The target is an HTH cro/C1-type domain-containing protein.

Target sequence: MQYLQIGLKRVHGYGDNMEQKIKQDEIFIGQNIRRLRKEKGIRQTEMVALMQLQNVSVTREALVKIERGIQHIQASQLRAIRNVLKTTYDELLK

Starting minibinder sequence: MELSEEELEKIRERKRELAFEFIDILLKNANPSEEMVEKLYKAGVGIAENPDKYFEDLMDAFDAVENEIDPEIIKKLDDILIKIAQ

Predicted complex (target, then binder):
Amino acid sequence: MQYLQIGLKRVHGYGDNMEQKIKQDEIFIGQNIRRLRKEKGIRQTEMVALMQLQNVSVTREALVKIERGIQHIQASQLRAIRNVLKTTYDELLK
Amino acid sequence: MELSEEELEKIRERKRELAFEFIDILLKNANPSEEMVEKLYKAGVGIAENPDKYFEDLMDAFDAVENEIDPEIIKKLDDILIKIAQ
């Protein structure tokens, strides 16, 4: 199972257009995470530590891959990121 | 406790080597602004002592010029970034 696929598939439900949108959203989600983290002055190592306090497995290397759009984001990771950044899923998916 | 000063300096030098390799590849494949080139070289010099700060500068430069770079080279640059982050 792809890390974010369950939630994104439920948004639209059908067709080739949904798969293309999911691929775009993964890239933009990473960019949005990095932008929001930097705006809030949170270092990557601090963000990793705060996510680990929520019992979410993540390394600095994994966070770099997520922000670069190279690695799929697990639902638990995205929830922890939302909590650390004190933002909404709407902002992360924008 | 586990690492000698010599071993720590080898780790620092490895990060500098990776950062300058990243910068060399970036500058051979893109044309960042003169201001950005200066930031890149400062990041290469400083990465071992202040990795969190200067790693962001490497990523910012990459983000700014990524659309100029061939996808195969982008993969190479990302691989190096990941090694620096380790």

All structures and binding outcomes described here are computed by a model, and none has been measured.

What happens when the starting binder receives the replacements K53->Q/E56->Q?

Prediction: Binding is greatly reduced, and the starting design remains the running best. On binder helix 3, E56 forms salt bridges with target R34 and R37, while K53 only grazes target R43. The variant cannot be placed reliably on the target. Glutamine is close to glutamate in size but neutral, so losing the charge at 56 is the likelier cause.

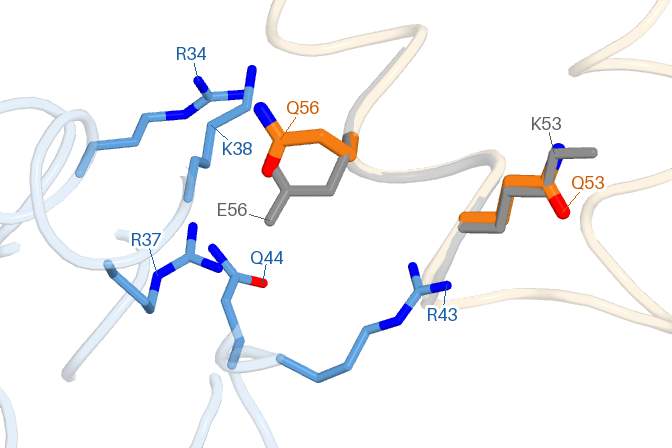
K53->Q/E56->Q near target R34, R37 and R43, with old side chains gray, new ones orange and target residues blue. Throughout, dashed lines are the polar contacts of just the one model drawn; some don't hold up in repeat predictions, and the text doesn't count them.

How does the binder fare with E56->K/D78->S?

Prediction: The pair is computed to be highly unfavorable and is dropped. Lysine puts a positive charge where binder E56 meets two target arginines. On helix 4, the small, neutral serine replaces an aspartate that pairs with target R68 and rests against target I70. No dependable binding mode emerges, plausibly because both acidic anchors are gone.

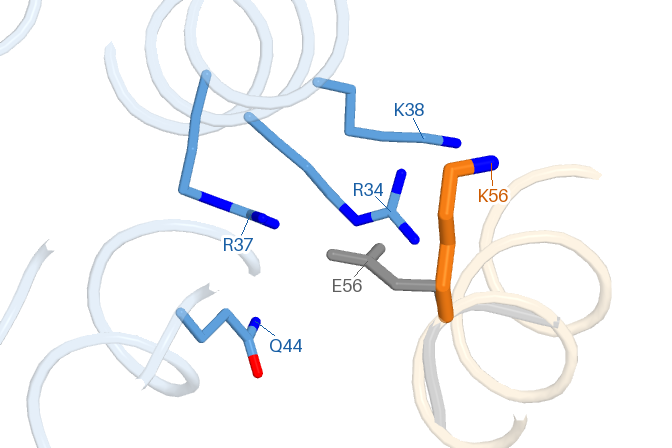
E56->K beside target R34, R37, K38 and Q44.

What is the effect of E56->R/I82->H?

Prediction: Expected affinity falls sharply, so the starting design stays. The model settles on no clear complex. An arginine at binder position 56 would probably be repelled by target R34 and R37, and the more polar histidine may not reproduce the packing of binder I82 against target E61 and K65.

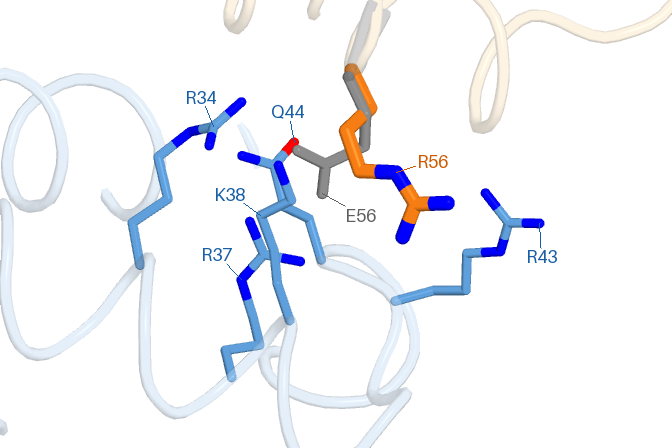
E56->R with target R34, R37, K38, R43 and Q44.

What comes of E9->K/D70->S?

Prediction: Binding is improved in the model, and this variant becomes the running best. Binder position 9 lies in helix 1 and position 70 in a loop, and neither has a lasting contact with the target before or after. The replacements make the binder less negative, but the contacts do not explain the gain.

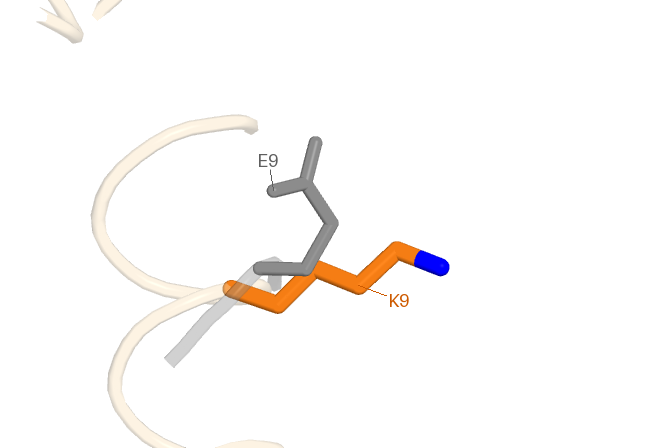
E9->K, with no target residue close enough to draw.

How does the running best respond to R16->K/V37->A/N67->H?

Prediction: The calculation favors the set, and all three replacements are carried forward. They sit in binder helices 1, 2 and 3, respectively, where neither old nor new side chains steadily touch the target. An effect on the binder's own fold is possible, but no single replacement can be credited.

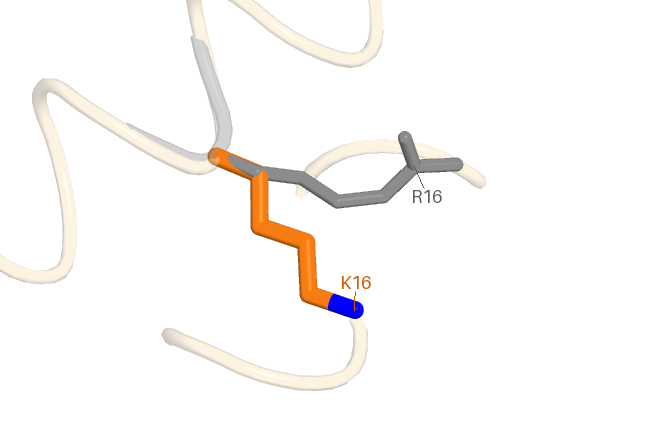
R16->K, with no target residue within drawing range.

What does E56->Q/M59->F do?

Prediction: This pair is expected to destabilize the complex severely and is not kept. In the running best, binder E56 pairs with target R34 and R37 and lies against Q44, while binder M59 packs against target R34 and R68. The variant has no reliable placement. Neutralizing position 56 is again a likely cause, though a rigid ring may also fit less well than flexible methionine.

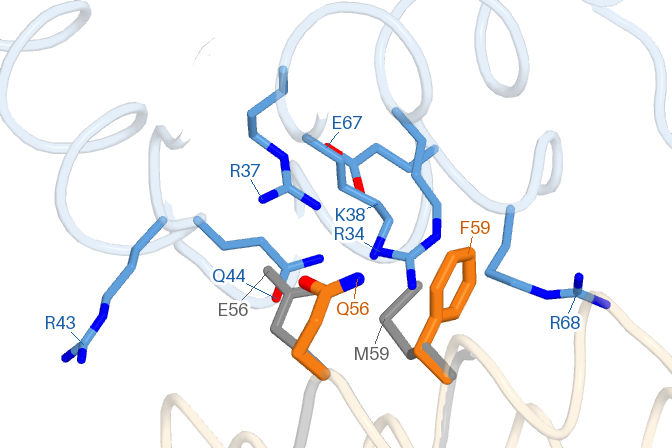
E56->Q/M59->F among target residues including R34, R37, Q44 and R68.

And what about E56->K/F62->V?

Prediction: Modelled affinity falls steeply, leaving the running best in place. Binder F62, on helix 3, leans on target R68, which the shorter valine might not reach. With no trustworthy structure for the variant, that remains a guess, and reversing the charge at 56 could be enough to account for the loss.

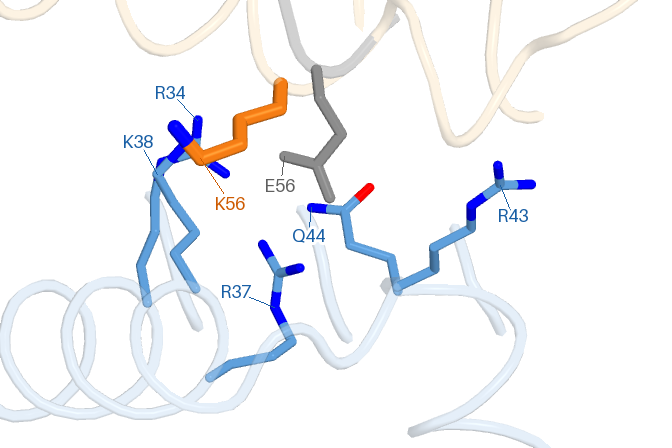
E56->K alongside target R34, R37, K38, R43 and Q44.

How does the trial of F62->L/D63->E turn out?

Prediction: It is computed to be favorable, and both replacements join the running best. Leucine keeps the packing against target R68, so that contact does not seem to need an aromatic ring. Binder D63 forms salt bridges with target R34 and R68, whereas the longer E63 pairs only with R34. The gain thus comes despite a lost salt bridge, and the contacts do not reveal its source. Target R68 still has acidic partners in binder E66 and D78.

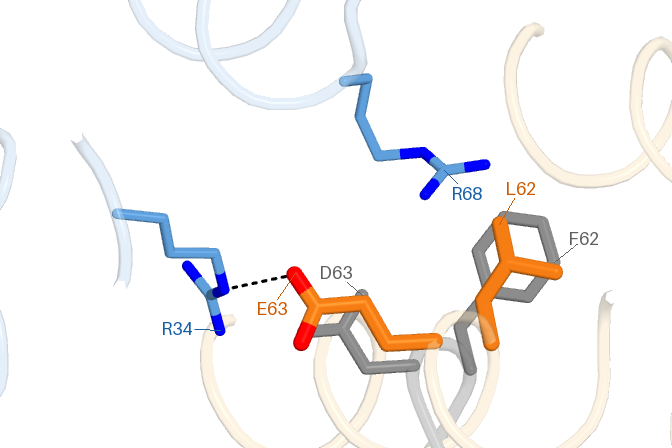
F62->L/D63->E next to target R34 and R68.

What follows from E5->K/K53->I?

Prediction: Computed binding is essentially unchanged, and the pair is not adopted. Binder position 5, in helix 1, has no persistent target contact with either charge. Position 53 only brushes target R43, whether as lysine or isoleucine. This tolerance supports the idea that E56->Q drives the loss in the first trial.

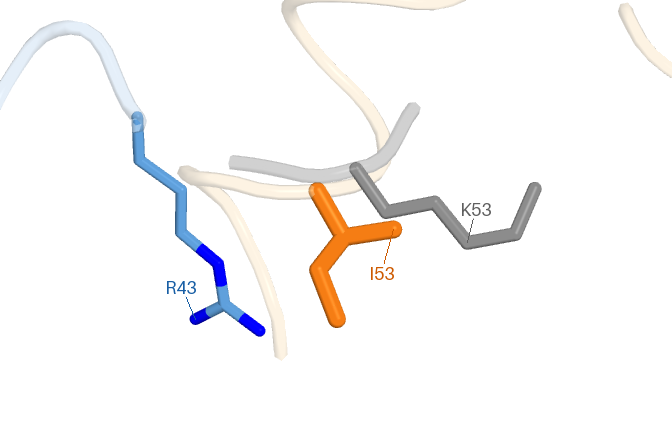
K53->I beside target R43.

What does the model make of D52->F/E63->G?

Prediction: The calculation strongly disfavors the pair, which is discarded. Binder D52, on helix 3, hydrogen-bonds to target T45 and forms a salt bridge with target R60, and a phenylalanine side chain can do neither. Glycine at 63 gives up the bridge to target R34 and may loosen the helix. Any of these could explain why no convincing complex is found.

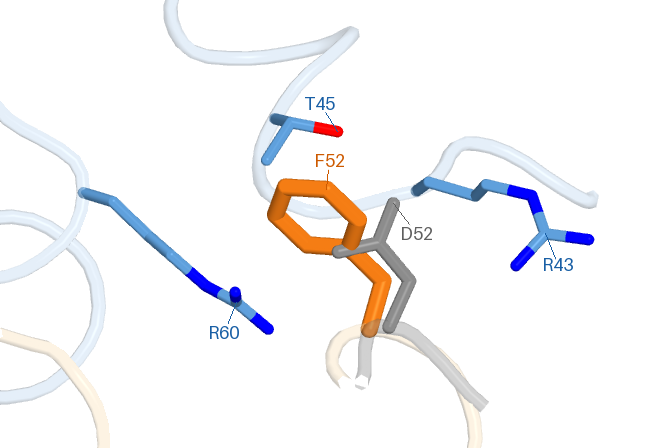
D52->F near target R43, T45 and R60.

Where does E56->D/D78->E lead?

Prediction: Modelled binding is reduced, so the running best stands. Binder D56 retains the salt bridges to target R34 and R37 and the backbone hydrogen bond with R34. Binder E78 keeps its contacts with target R68 and I70 and adds packing against R68. Elsewhere, binder E63 and A85 gain packing against target R34 and R60, respectively. The contacts offer no clear reason for the loss, though the altered side-chain lengths may give poorer geometry.

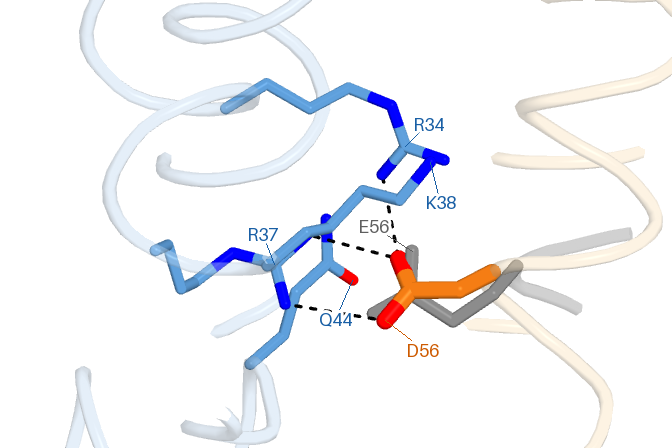
E56->D with target R34, R37, K38 and Q44.

What is the result of D52->N/P71->Q?

Prediction: Computed affinity falls, and neither replacement is kept. Binder N52 makes a hydrogen bond to target R60 in place of the salt bridge, and the hydrogen bond to target T45 disappears. Binder position 71, in helix 4, has no regular target contact in either form. The missing charge at 52 is therefore the more direct explanation, although removing a proline could also affect the fold.

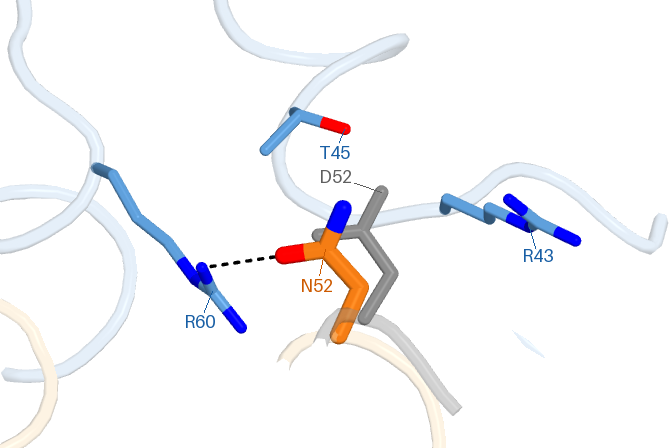
D52->N alongside target R43, T45 and R60.

How does D52->E/L62->R affect the complex?

Prediction: It is expected to destabilize the complex greatly, and the running best is retained. The model finds no secure way to seat the variant. Glutamate preserves the charge at 52 but may be too long to engage both target T45 and R60. Arginine at 62 would bring a positive charge up against target R68. The trial cannot separate these possibilities.

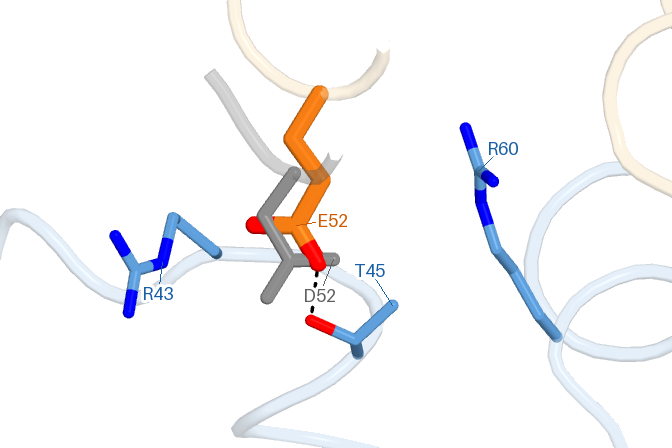
D52->E next to target R43, T45 and R60.

What happens with D52->Q/I74->G/I82->G?

Prediction: Binding is much reduced in the calculation, and the set is dropped. No well-defined complex remains. Glutamine removes the charge facing target R60. In binder helix 4, the glycines strip away I82, which packs against target E61 and K65, and I74, which just reaches target R68. Two glycines may also weaken the helix itself.

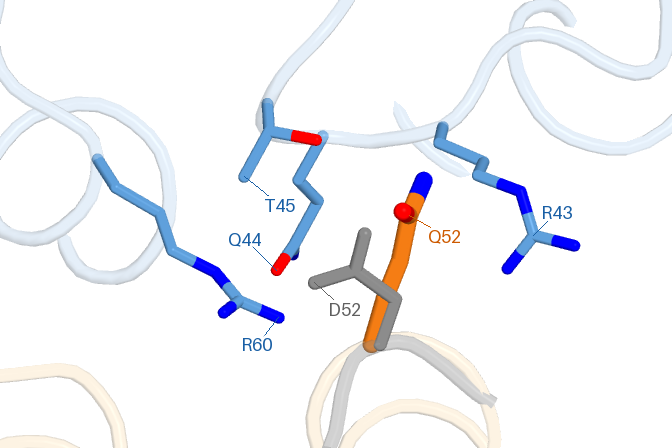
D52->Q with target R43, Q44, T45 and R60.

How does the binder do with F55->Y/E56->D/Q86->H?

Prediction: The combination is computed to be unfavorable and is not carried forward. On binder helix 3, Y55 packs against target Q44 and V64 as phenylalanine does, and D56 keeps its links to target R34 and R37 while also touching K38. At the binder's C-terminus, H86 hydrogen-bonds to target E61, where Q86 packs against it. Binder K53 and D78 gain packing against target R43 and R68, respectively, but binder K15 comes near the like-charged target R60. That repulsion may contribute, and since both trials containing E56->D lose ground, so may the shorter acid.

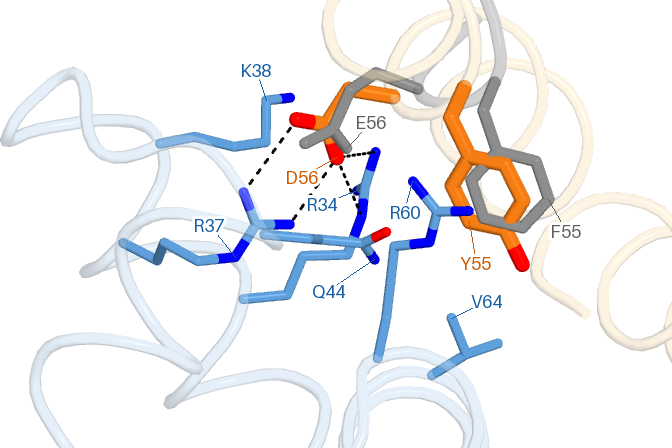
F55->Y/E56->D among target residues including R34, R37, K38, Q44 and V64.

What is the outcome of L62->A/I74->L/D78->M?

Prediction: Expected affinity falls a long way, and the running best stays as it is. Beforehand, all three binder positions touch target R68: L62 by packing, I74 faintly and D78 through a salt bridge. The variant sits differently on the target, with L74 against target Q74, M78 against target A75 and A62 just grazing A75. Losing both packing and charge around R68 plausibly undoes the original arrangement, and the new contacts do not appear to compensate.

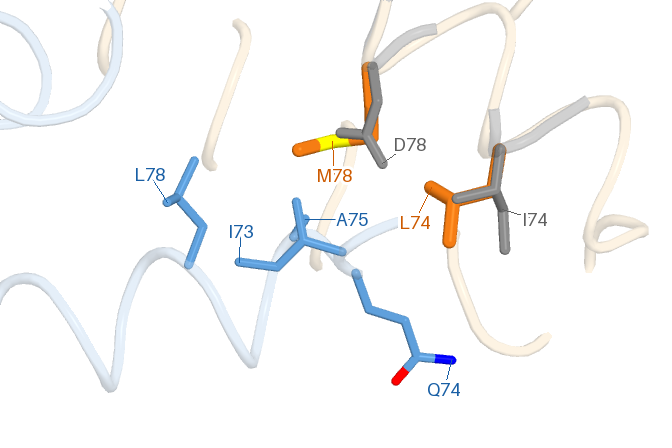
I74->L/D78->M near target I73, Q74, A75 and L78.

The best design overall carries E9->K/R16->K/V37->A/F62->L/D63->E/N67->H/D70->S. Its predicted binding is greatly improved over the start, and its interface is modelled with confidence.

Final binder sequence: MELSEEELKKIRERKKELAFEFIDILLKNANPSEEMAEKLYKAGVGIAENPDKYFEDLMDALEAVEHEISPEIIKKLDDILIKIAQ

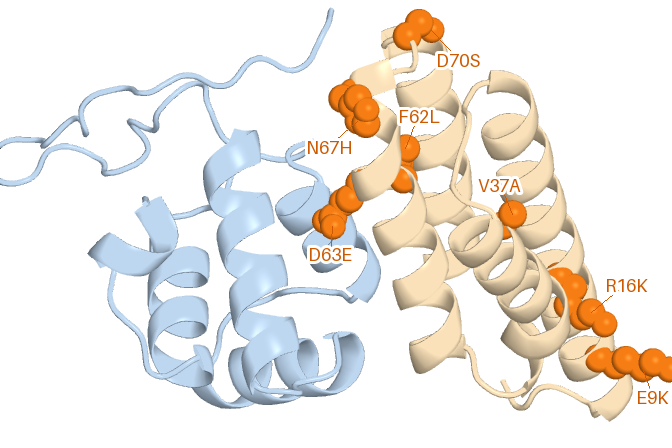
The whole final complex, with the target pale blue, the binder pale orange and side chains that differ from the start as orange spheres.

For this target, the predictions favor an acidic face on binder helices 3 and 4 that matches an arginine-rich surface. The best-supported positions are E56, pairing with target R34 and R37, and D52, engaging target T45 and R60. Binder D78 and E66 pair with target R68, binder D60 with target R34 and K38, and binder E63 with target R34.

Among these charges, the favored design packs nonpolar side chains against the target: F55 against target Q44 and V64, M59 against target R34 and R68, L62 against target R68, and I82 against target E61 and K65. The long side chains of arginine, lysine and glutamate offer hydrocarbon surface for such packing. Positions without steady target contacts also deserve attention, since they supply two of the three predicted gains.

The predictions argue against neutral or positive residues at binder position 56, against giving up the acid at 52 or 78, and against very small or positive side chains at the packing positions. Even exchanging one acid for the other at 52, 56 or 78 appears only in disfavored variants. Because every trial combines replacements, these preferences are inferences from recurring patterns and modelled contacts.